How does a small helical protein grip a surface where greasy groups and charges lie side by side? The target here, a multifunctional fusion protein, offers a largely helical site that mixes aromatic rings and methionine with lysine, arginine and glutamate. A binder must cover the nonpolar parts without stranding polar groups away from water.

The target sequence: MSQQKELATFAGGCFWCMVEPFYERPGVISIRSGYTGGHVENPTYEQVCSNTTGHVEAVQIEYDPSIMPYEELVETFWQQIDPTDADGQFNDRGESYQTAIFYHDEEQKEIAEHSKELLQQSGKFKKDIVTPILPAKPFYEAEEEHQDYYKKRSFHYRMYKKGSGREEFIKENWQNKPSAEELQEKLTPLQYHVTQENGTERPFDNEYWDNKEEGIYVDIISGKVLFSSKDQYDAGCGWPSFTKPVDPQQVTDVTDTSHGMIRTEVRSKQSDSHLGHVFEDGPKEAGGLRYCMNSAAMRFIPKDKMEEEGYGNFLYLFK

The starting design, a 65-residue minibinder: MSFLARMIVKAMRGALRIMLRRGRSEDPEFLAEMKRYVRKVKDPEARREMEALIREYERERRRRR

Here is the predicted structure of the unmutated complex.
């Protein structure tokens, strides 16, 4: 059943790179790349890049705020950009690559302004946050060839992503992993071994291998939602197994050649914790994937505890 | 050279610059993919410029590593 639909509009430099962080996230209905903020109607990509239209490259996100809070979209946006750069983003210089948040109503304005103030006060950046908070203007969708550039996974996008400097900037400024000492104090030896030392639990001898309760599995370090019981199935392998993550932007795939095998390791994006491995032998009707996860990397939250623990926006998973 | 071709050349230059600054174990495979990509480029001016970028990268890599 359709709930609420709202629009969010962000300019963060190259819009090819601004789609991926939001793609297929819970409550994100659609993402379009386009142009906004300028005075030329129906501009072409080339016109905007010439810096004669007043437009910036932007993404416009249609979302359900009961599932995806605007605050989380704004937080994601800040993590993708250099908010102190007034003249572009990374290797992309000029007016069309300037950053902005375009608000669609007063509530969005207040949230964005507050978020900007908190970022400034945090001291994370030595220079002032220059990203303006502006009223939304007409949004002109970019040419179809620019839409969903991330998911095409073309080599051009990979060269661009590698060469822009954005990925390195994000790692340097937003990867705030606790020290090994702090983690050893907070985690059990098993949790530390699994998440920090790439350990694997014993099959059929781990906390959740036979868990059949309704609920969600969150990262033991970051608290981010990783998996849902709705995507869980009995793969017979002795570890909790899932057909997909709840939010694909919370996990990362890494090639793993350890132990004389070639496998795909799955890590938590926020905590950079080892979670397990993903295989292509899952149920075909559910996409063919099997996420085989270590229980000690996750904490299960039963459905009836989700609201009180702050995960009420994920109750939609259970109707 | 077309607008799109100029953007691809810019992306390749940026990627090669990063690879020089931060040598990674997967860089040889990425470079091999890049060379395969360049062979498919139809614009001769763009192809020549990309080939020159790769040659400069390989010369500088030997010097720095």
């Amino acid at each position: 059943m359709s709930q609420q639909k709202e629009l969010a509009t962000f300019a963060g430099g190259c819009f090819w790179c601004m789609v991926e962080p939001f793609y297929e996230r819970p409550g994100v209905i659609s993402i379009r790349s386009g142009y906004t903020g300028g005075h030329v109607e129906n501009p072409t990509y080339e016109q905007v890049c010439s810096n004669t239209t007043g437009h910036v490259e932007a993404v416009q996100i249609e979302y359900d705020p009961s599932i995806m809070p605007y605050e989380e979209l704004v937080e994601t946006f800040w993590q993708q950009i250099d908010p102190t750069d007034a003249d572009g983003q990374f290797n992309d210089r000029g007016e069309s690559y300037q950053t902005a948040i375009f608000y669609h109503d007063e509530e969005q304005k207040e949230i964005a302004e507050h978020s900007k103030e908190l970022l400034q006060q945090s001291g994370k950046f030595k220079k002032d946050i220059v990203t303006p908070i502006l009223p939304a203007k007409p949004f002109y969708e970019a040419e179809e060839e620019h839409q969903d550039y991330y998911k095409k996974r073309s080599f051009h996008y990979r060269m661009y992503k590698k060469g822009s400097g954005r990925e390195e900037f994000i790692k340097e400024n937003w990867q705030n992993k606790p020290s090994a000492e702090e983690l050893q104090e907070k985690l059990t030896p098993l949790q530390y071994h699994v998440t920090q030392e790439n350990g694997t639990e014993r099959p059929f001898d781990n906390e959740y291998w036979d868990n059949k309760e309704e609920g969600i599995y969150v990262d033991i370090i970051s608290g981010k939602v990783l998996f849902s019981s709705k995507d869980q199935y009995d793969a017979g392998c002795g570890w909790p197994s899932f057909t997909k993550p709840v939010d694909p932007q919370q996990v990362t795939d890494v090639t793993d050649t350890s132990h004389g095998m070639i496998r795909t390791e799955v890590r938590s994006k926020q905590s950079d914790s080892h979670l397990g491995h993903v295989f292509e032998d899952g149920p075909k009707e559910a996409g063919g994937l099997r996420y085989c996860m270590n229980s000690a990397a996750m904490r299960f939250i039963p459905k009836d505890k989700m609201e009180e623990e702050g995960y009420g926006n994920f109750l939609y998973l259970f109707k | 050279m077309s607008f799109l071709a100029r953007m691809i050349v810019k992306a390749m230059r940026g990627a090669l610059r990063i690879m020089l600054r931060r040598g990674r174990s997967e860089d040889p495979e990425f470079l091999a993919e890049m060379k395969r990509y360049v062979r498919k480029v139809k614009d001769p001016e763009a192809r020549r410029e990309m080939e020159a970028l790769i040659r400069e990268y390989e010369r500088e890599r030997r010097r720095r590593r």

Structures and effects on binding are presumably reasonable guesses from a prediction model; none is measured. Each trial makes substitutions in the baseline, the best binder so far.

Binder F30, in helix 2, lies against target F155, R158, M159 and K162. Would F30D be a stronger or a weaker candidate? Weaker, the prediction suggests. The complex has no reliable modelled arrangement. Aspartate might seem suited to the nearby positive charges, but it probably cannot replace a ring covering so much nonpolar surface.

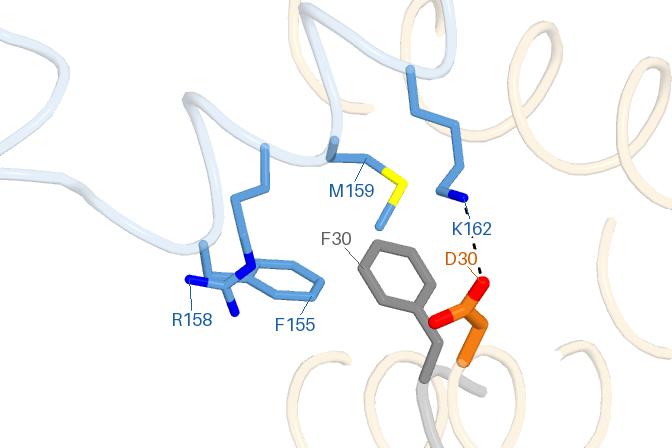
F30D beside target F155, R158, M159 and K162, with the old side chain gray, the new one orange and target residues blue. In every panel, a dashed line is a polar contact in that particular model; the text counts only contacts that most of the models share.

Binder L4 and R17 make no lasting target contact, M19 rests on target K162, and E33 touches target F155 and forms a salt bridge with R158. What happens to binding with L4F, R17H, M19L and E33Q? It is predicted to fall. F4 reaches target R153 and H156, H17 stays unengaged, L19 only grazes K162, and Q33 trades the salt bridge for a hydrogen bond. Binder I18 also loses target G163, and R22 loses target E172. These losses may outweigh the new ring's contribution.

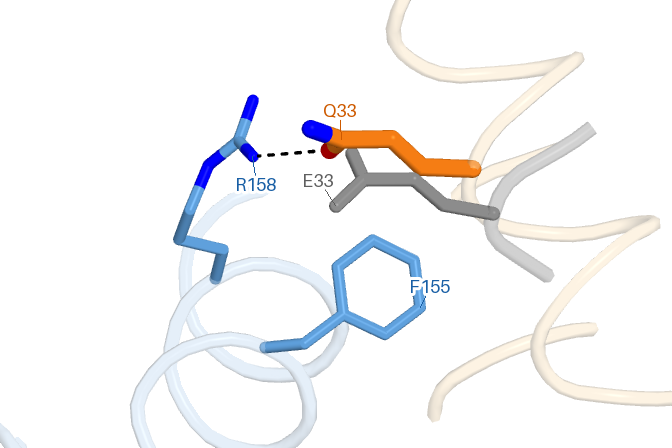
E33Q with target F155 and R158.

Binder Y37 shares target F155 and M159 with F30. Could F30W with Y37K weaken the interaction? Yes, it likely does, and the binder's placement becomes uncertain. A bulkier ring may fit poorly, or lysine may suit the greasy patch badly; the trial cannot separate them.

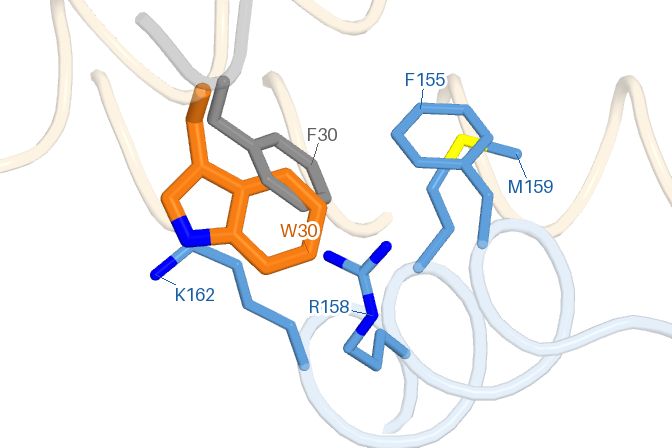
F30W with target F155, R158, M159 and K162.

Binder I8, in helix 1, contacts target H156, while M34, in helix 2, meets target F155 and M159. Would I8N with M34V be a stronger or a weaker candidate? Much weaker, by prediction, with no trustworthy binding arrangement. Both substitutions reduce nonpolar surface and favor helices less, so either could contribute.

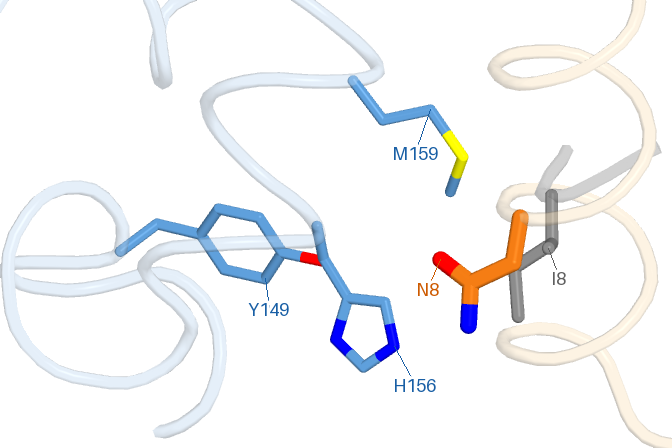
I8N with target Y149, H156 and M159.

Binder I18 sits against target G163, and Y37 against target F155 and M159. What happens to binding with I18A and Y37F? It likely goes up, and both enter the baseline. A18 merely brushes target K162 and G163, F37 keeps the tyrosine's partners, and binder R22 loses its salt bridge to target E172. Shedding a hydroxyl beside a greasy patch may help, as may alanine's preference for helices, but the contacts don't settle it.

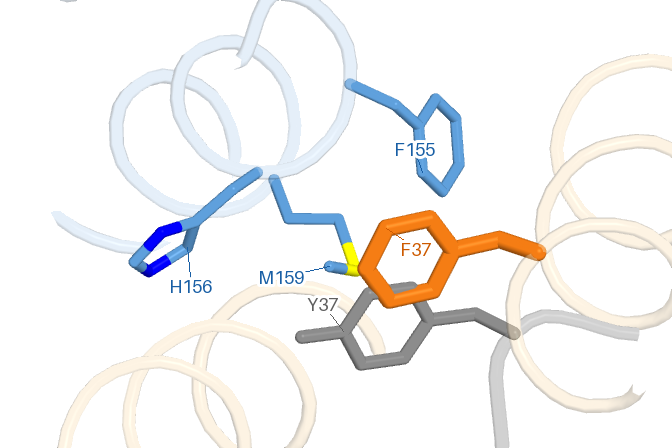
Y37F with target F155, H156 and M159.

Binder M12, in helix 1, leans on target M159. Could M12A weaken the interaction? Unlikely; predicted binding stays similar, and the baseline keeps M12. Alanine hardly reaches M159, but binder M50 now meets it, perhaps compensating.

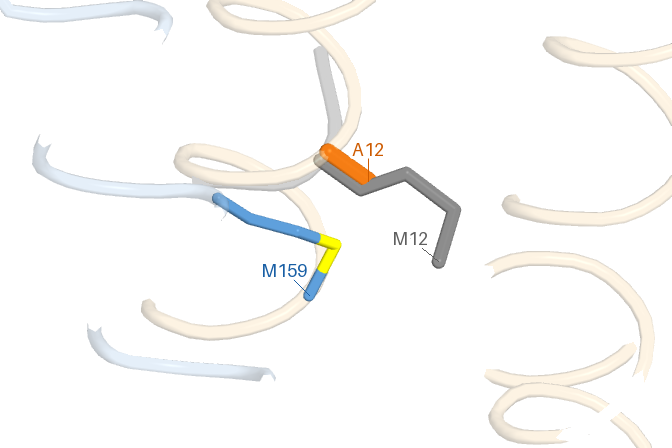
M12A with target M159.

Binder A11, in helix 1, touches target M159 and Y160. Would A11H be a stronger or a weaker candidate? Stronger, the model suggests, so H11 is kept. It nestles against target W16, H156 and Y160 and hydrogen bonds to H156. A polar ring plausibly fills room that alanine leaves among these aromatic side chains.

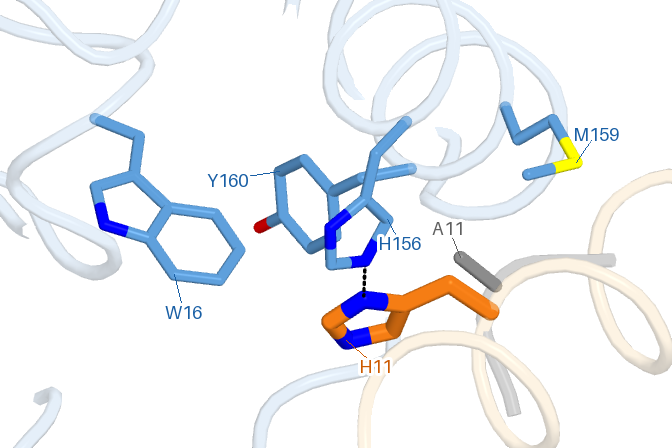
A11H with target W16, H156, M159 and Y160.

Binder I8 contacts target H156, and E33, in helix 2, meets target F155 and R158. What happens to binding with I8L and E33I? It likely goes down, so neither is kept. L8 adds target M159, but I33 retains only F155, and binder M7 loses target W16 and Y45. The missing salt bridge and loosened helix 1 packing are both possible causes.

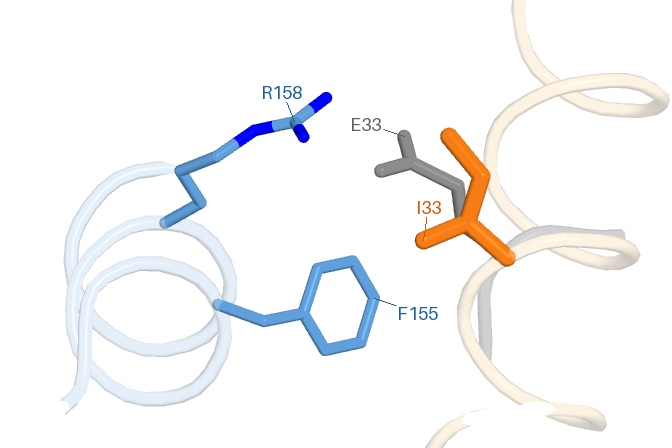
E33I with target F155 and R158.

Binder L4 now skims target Y149, R153 and H156, loop residue R24 pairs with target E168, E26 grazes target K162, and E33 holds target F155 and R158. Could L4V, R24Q, E26M and E33D together weaken the interaction? Yes, the predicted drop is large. D33 keeps its contacts, including the salt bridge, but V4, Q24 and M26 have no steady partners, and binder D27 loses its salt bridge to K162. Lost charge pairing may explain much of the decline.

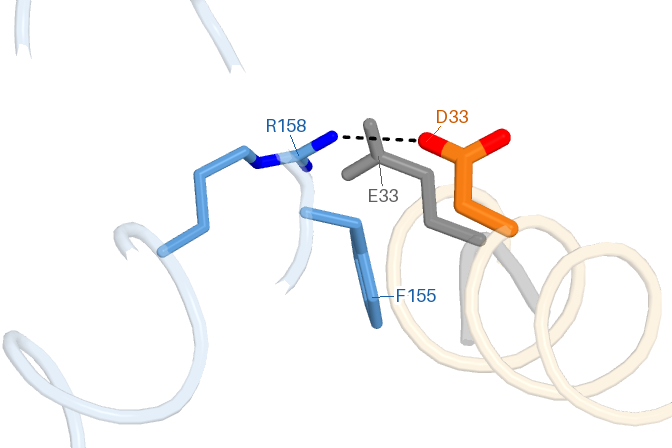
E33D with target F155 and R158.

Binder G14, in helix 1, scarcely touches target G163. Would G14Q be a stronger or a weaker candidate? Stronger, it seems from the prediction, and Q14 joins the baseline. Glutamine settles against G163. It probably fills a gap while also steadying the helix, which flexible glycine tends to destabilize.

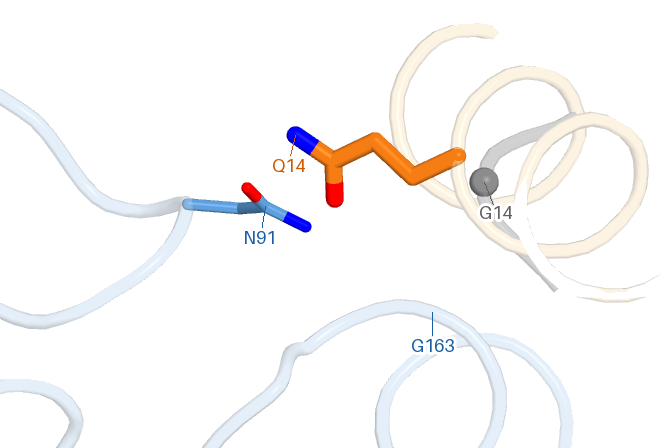
G14Q with target N91 and G163.

Binder I8 still rests on target H156. What happens to binding with I8H? It likely stays put, and I8 remains. Histidine meets the same partner, suggesting that this position tolerates some polarity.

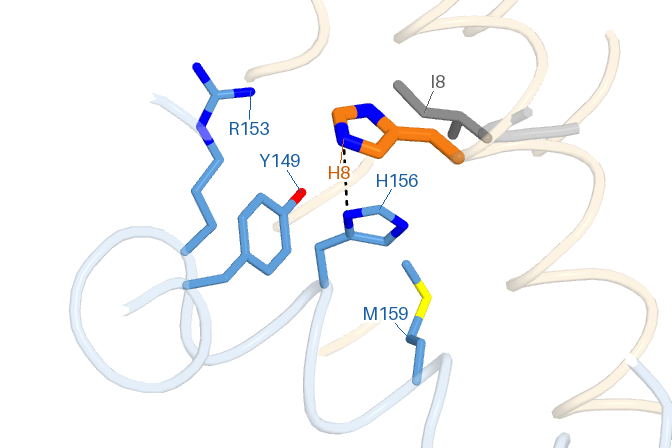
I8H with target Y149, R153, H156 and M159.

Binder F30 still covers target F155, R158, M159 and K162. Could F30R weaken the interaction? Yes, it likely weakens it greatly, leaving no dependable model of the complex. Arginine brings positive charge near R158 and K162, but since aspartate also loses ground here, the missing phenyl ring is the likely common cause.

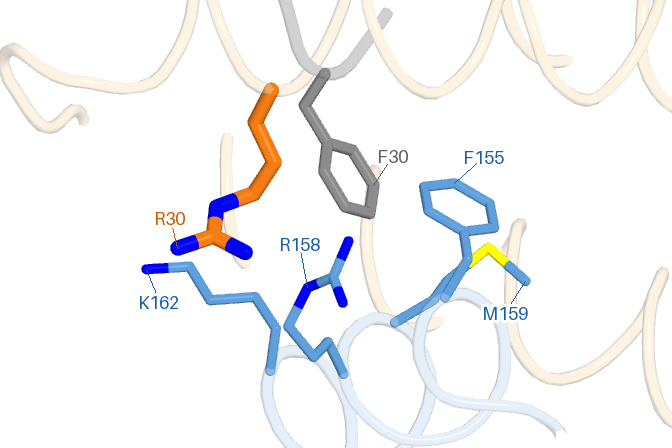
F30R with target F155, R158, M159 and K162.

Binder R22, in helix 1, hydrogen bonds to the backbone of target K162 and forms a salt bridge with target E168. Would R22Y be a stronger or a weaker candidate? Neither; the predictions are about equivalent, and R22 stays. Tyrosine lies against E168 while binder R24 takes up the salt bridge, which may offset the loss.

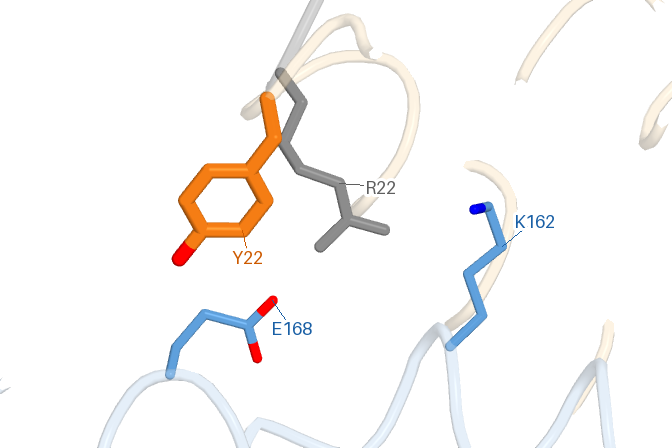
R22Y with target K162 and E168.

In helix 1, binder L4 brushes target H156, M7 contacts target Y45 and H156, and I8 contacts H156; E56, in helix 3, has no steady target partner. What happens to binding with L4M, M7K, I8V and E56D? It likely goes up, and all four are carried forward. M4 reaches target W16 and Y45, while K7 lies along Y45 and hydrogen bonds to it and to target Y97. V8 keeps H156, and D56 stays unengaged. Better engagement of the aromatic residues plausibly helps, though no substitution can take sole credit.

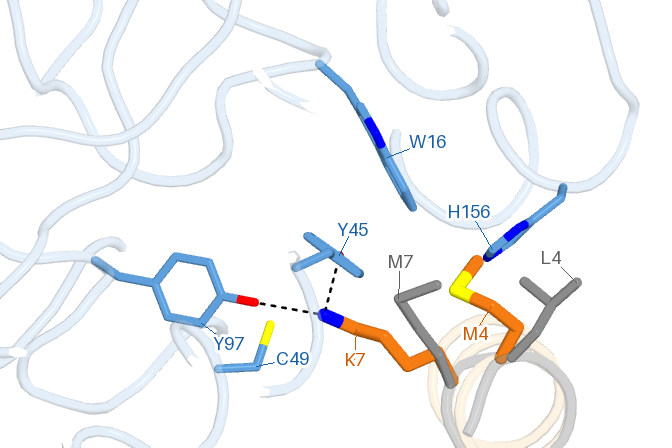
M7K and L4M with target W16, Y45, C49, Y97 and H156.

Binder K7 holds target Y45 and Y97, while F30, E33 and M34 surround target F155, with F30 also on R158, M159 and K162, E33 on R158, and M34 on M159. Could K7R, F30W, E33R and M34L weaken the interaction? Yes, sharply, according to the prediction, so none is kept. R7 and L34 preserve their contacts, but W30 loses R158 and M159, R33 loses the salt bridge, and binder D27 parts from K162. Poorer ring fit and repulsion from R158 are plausible contributors.

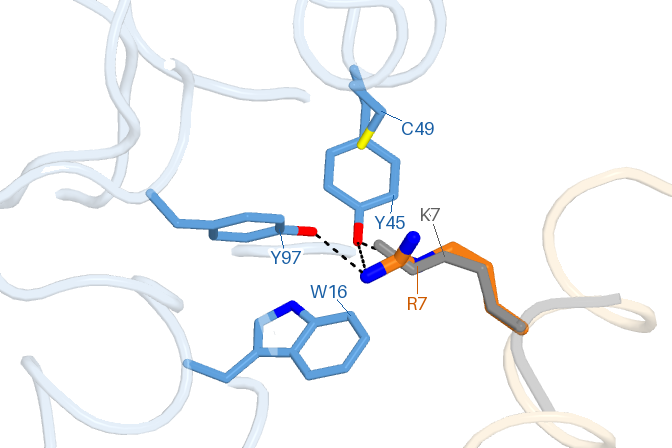
K7R with target W16, Y45, C49 and Y97.

The best design overall carries L4M, M7K, I8V, A11H, G14Q, I18A, Y37F and E56D. It is predicted to bind far better than the start, with a confidently modelled interface.

Its sequence: MSFMARKVVKHMRQALRAMLRRGRSEDPEFLAEMKRFVRKVKDPEARREMEALIRDYERERRRRR

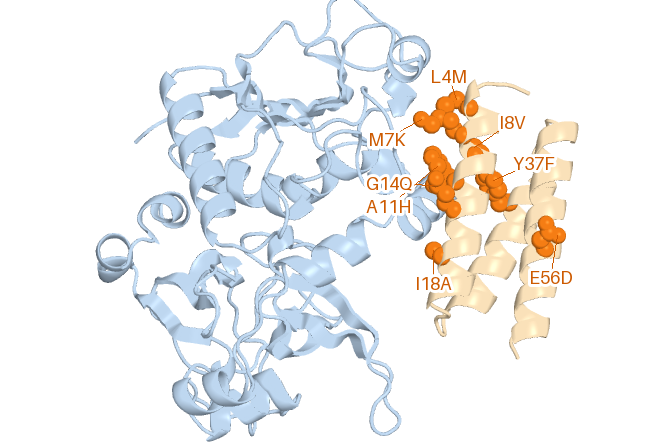
The final complex, with the target pale blue, the binder pale orange and side chains that differ from the start as orange spheres.

What does this target want from a binder? The predictions favor nonpolar cover over target F155 and M159, supplied by binder F30, M34 and F37, bordered by acidic E33 and D27 facing target R158 and K162. Along helix 1, they favor histidine at 11 among target W16, H156 and Y160, and glutamine at 14 against target G163. Binder F3, M4 and K7 gather around target Y45, combining packing with hydrogen bonds, although their separate contributions are untested. Binder positions 8, 12 and 22 accept some variation.

The predictions argue most clearly against charge at binder position 30. Tryptophan there and any replacement of E33 also look unpromising, though these appear only alongside other substitutions.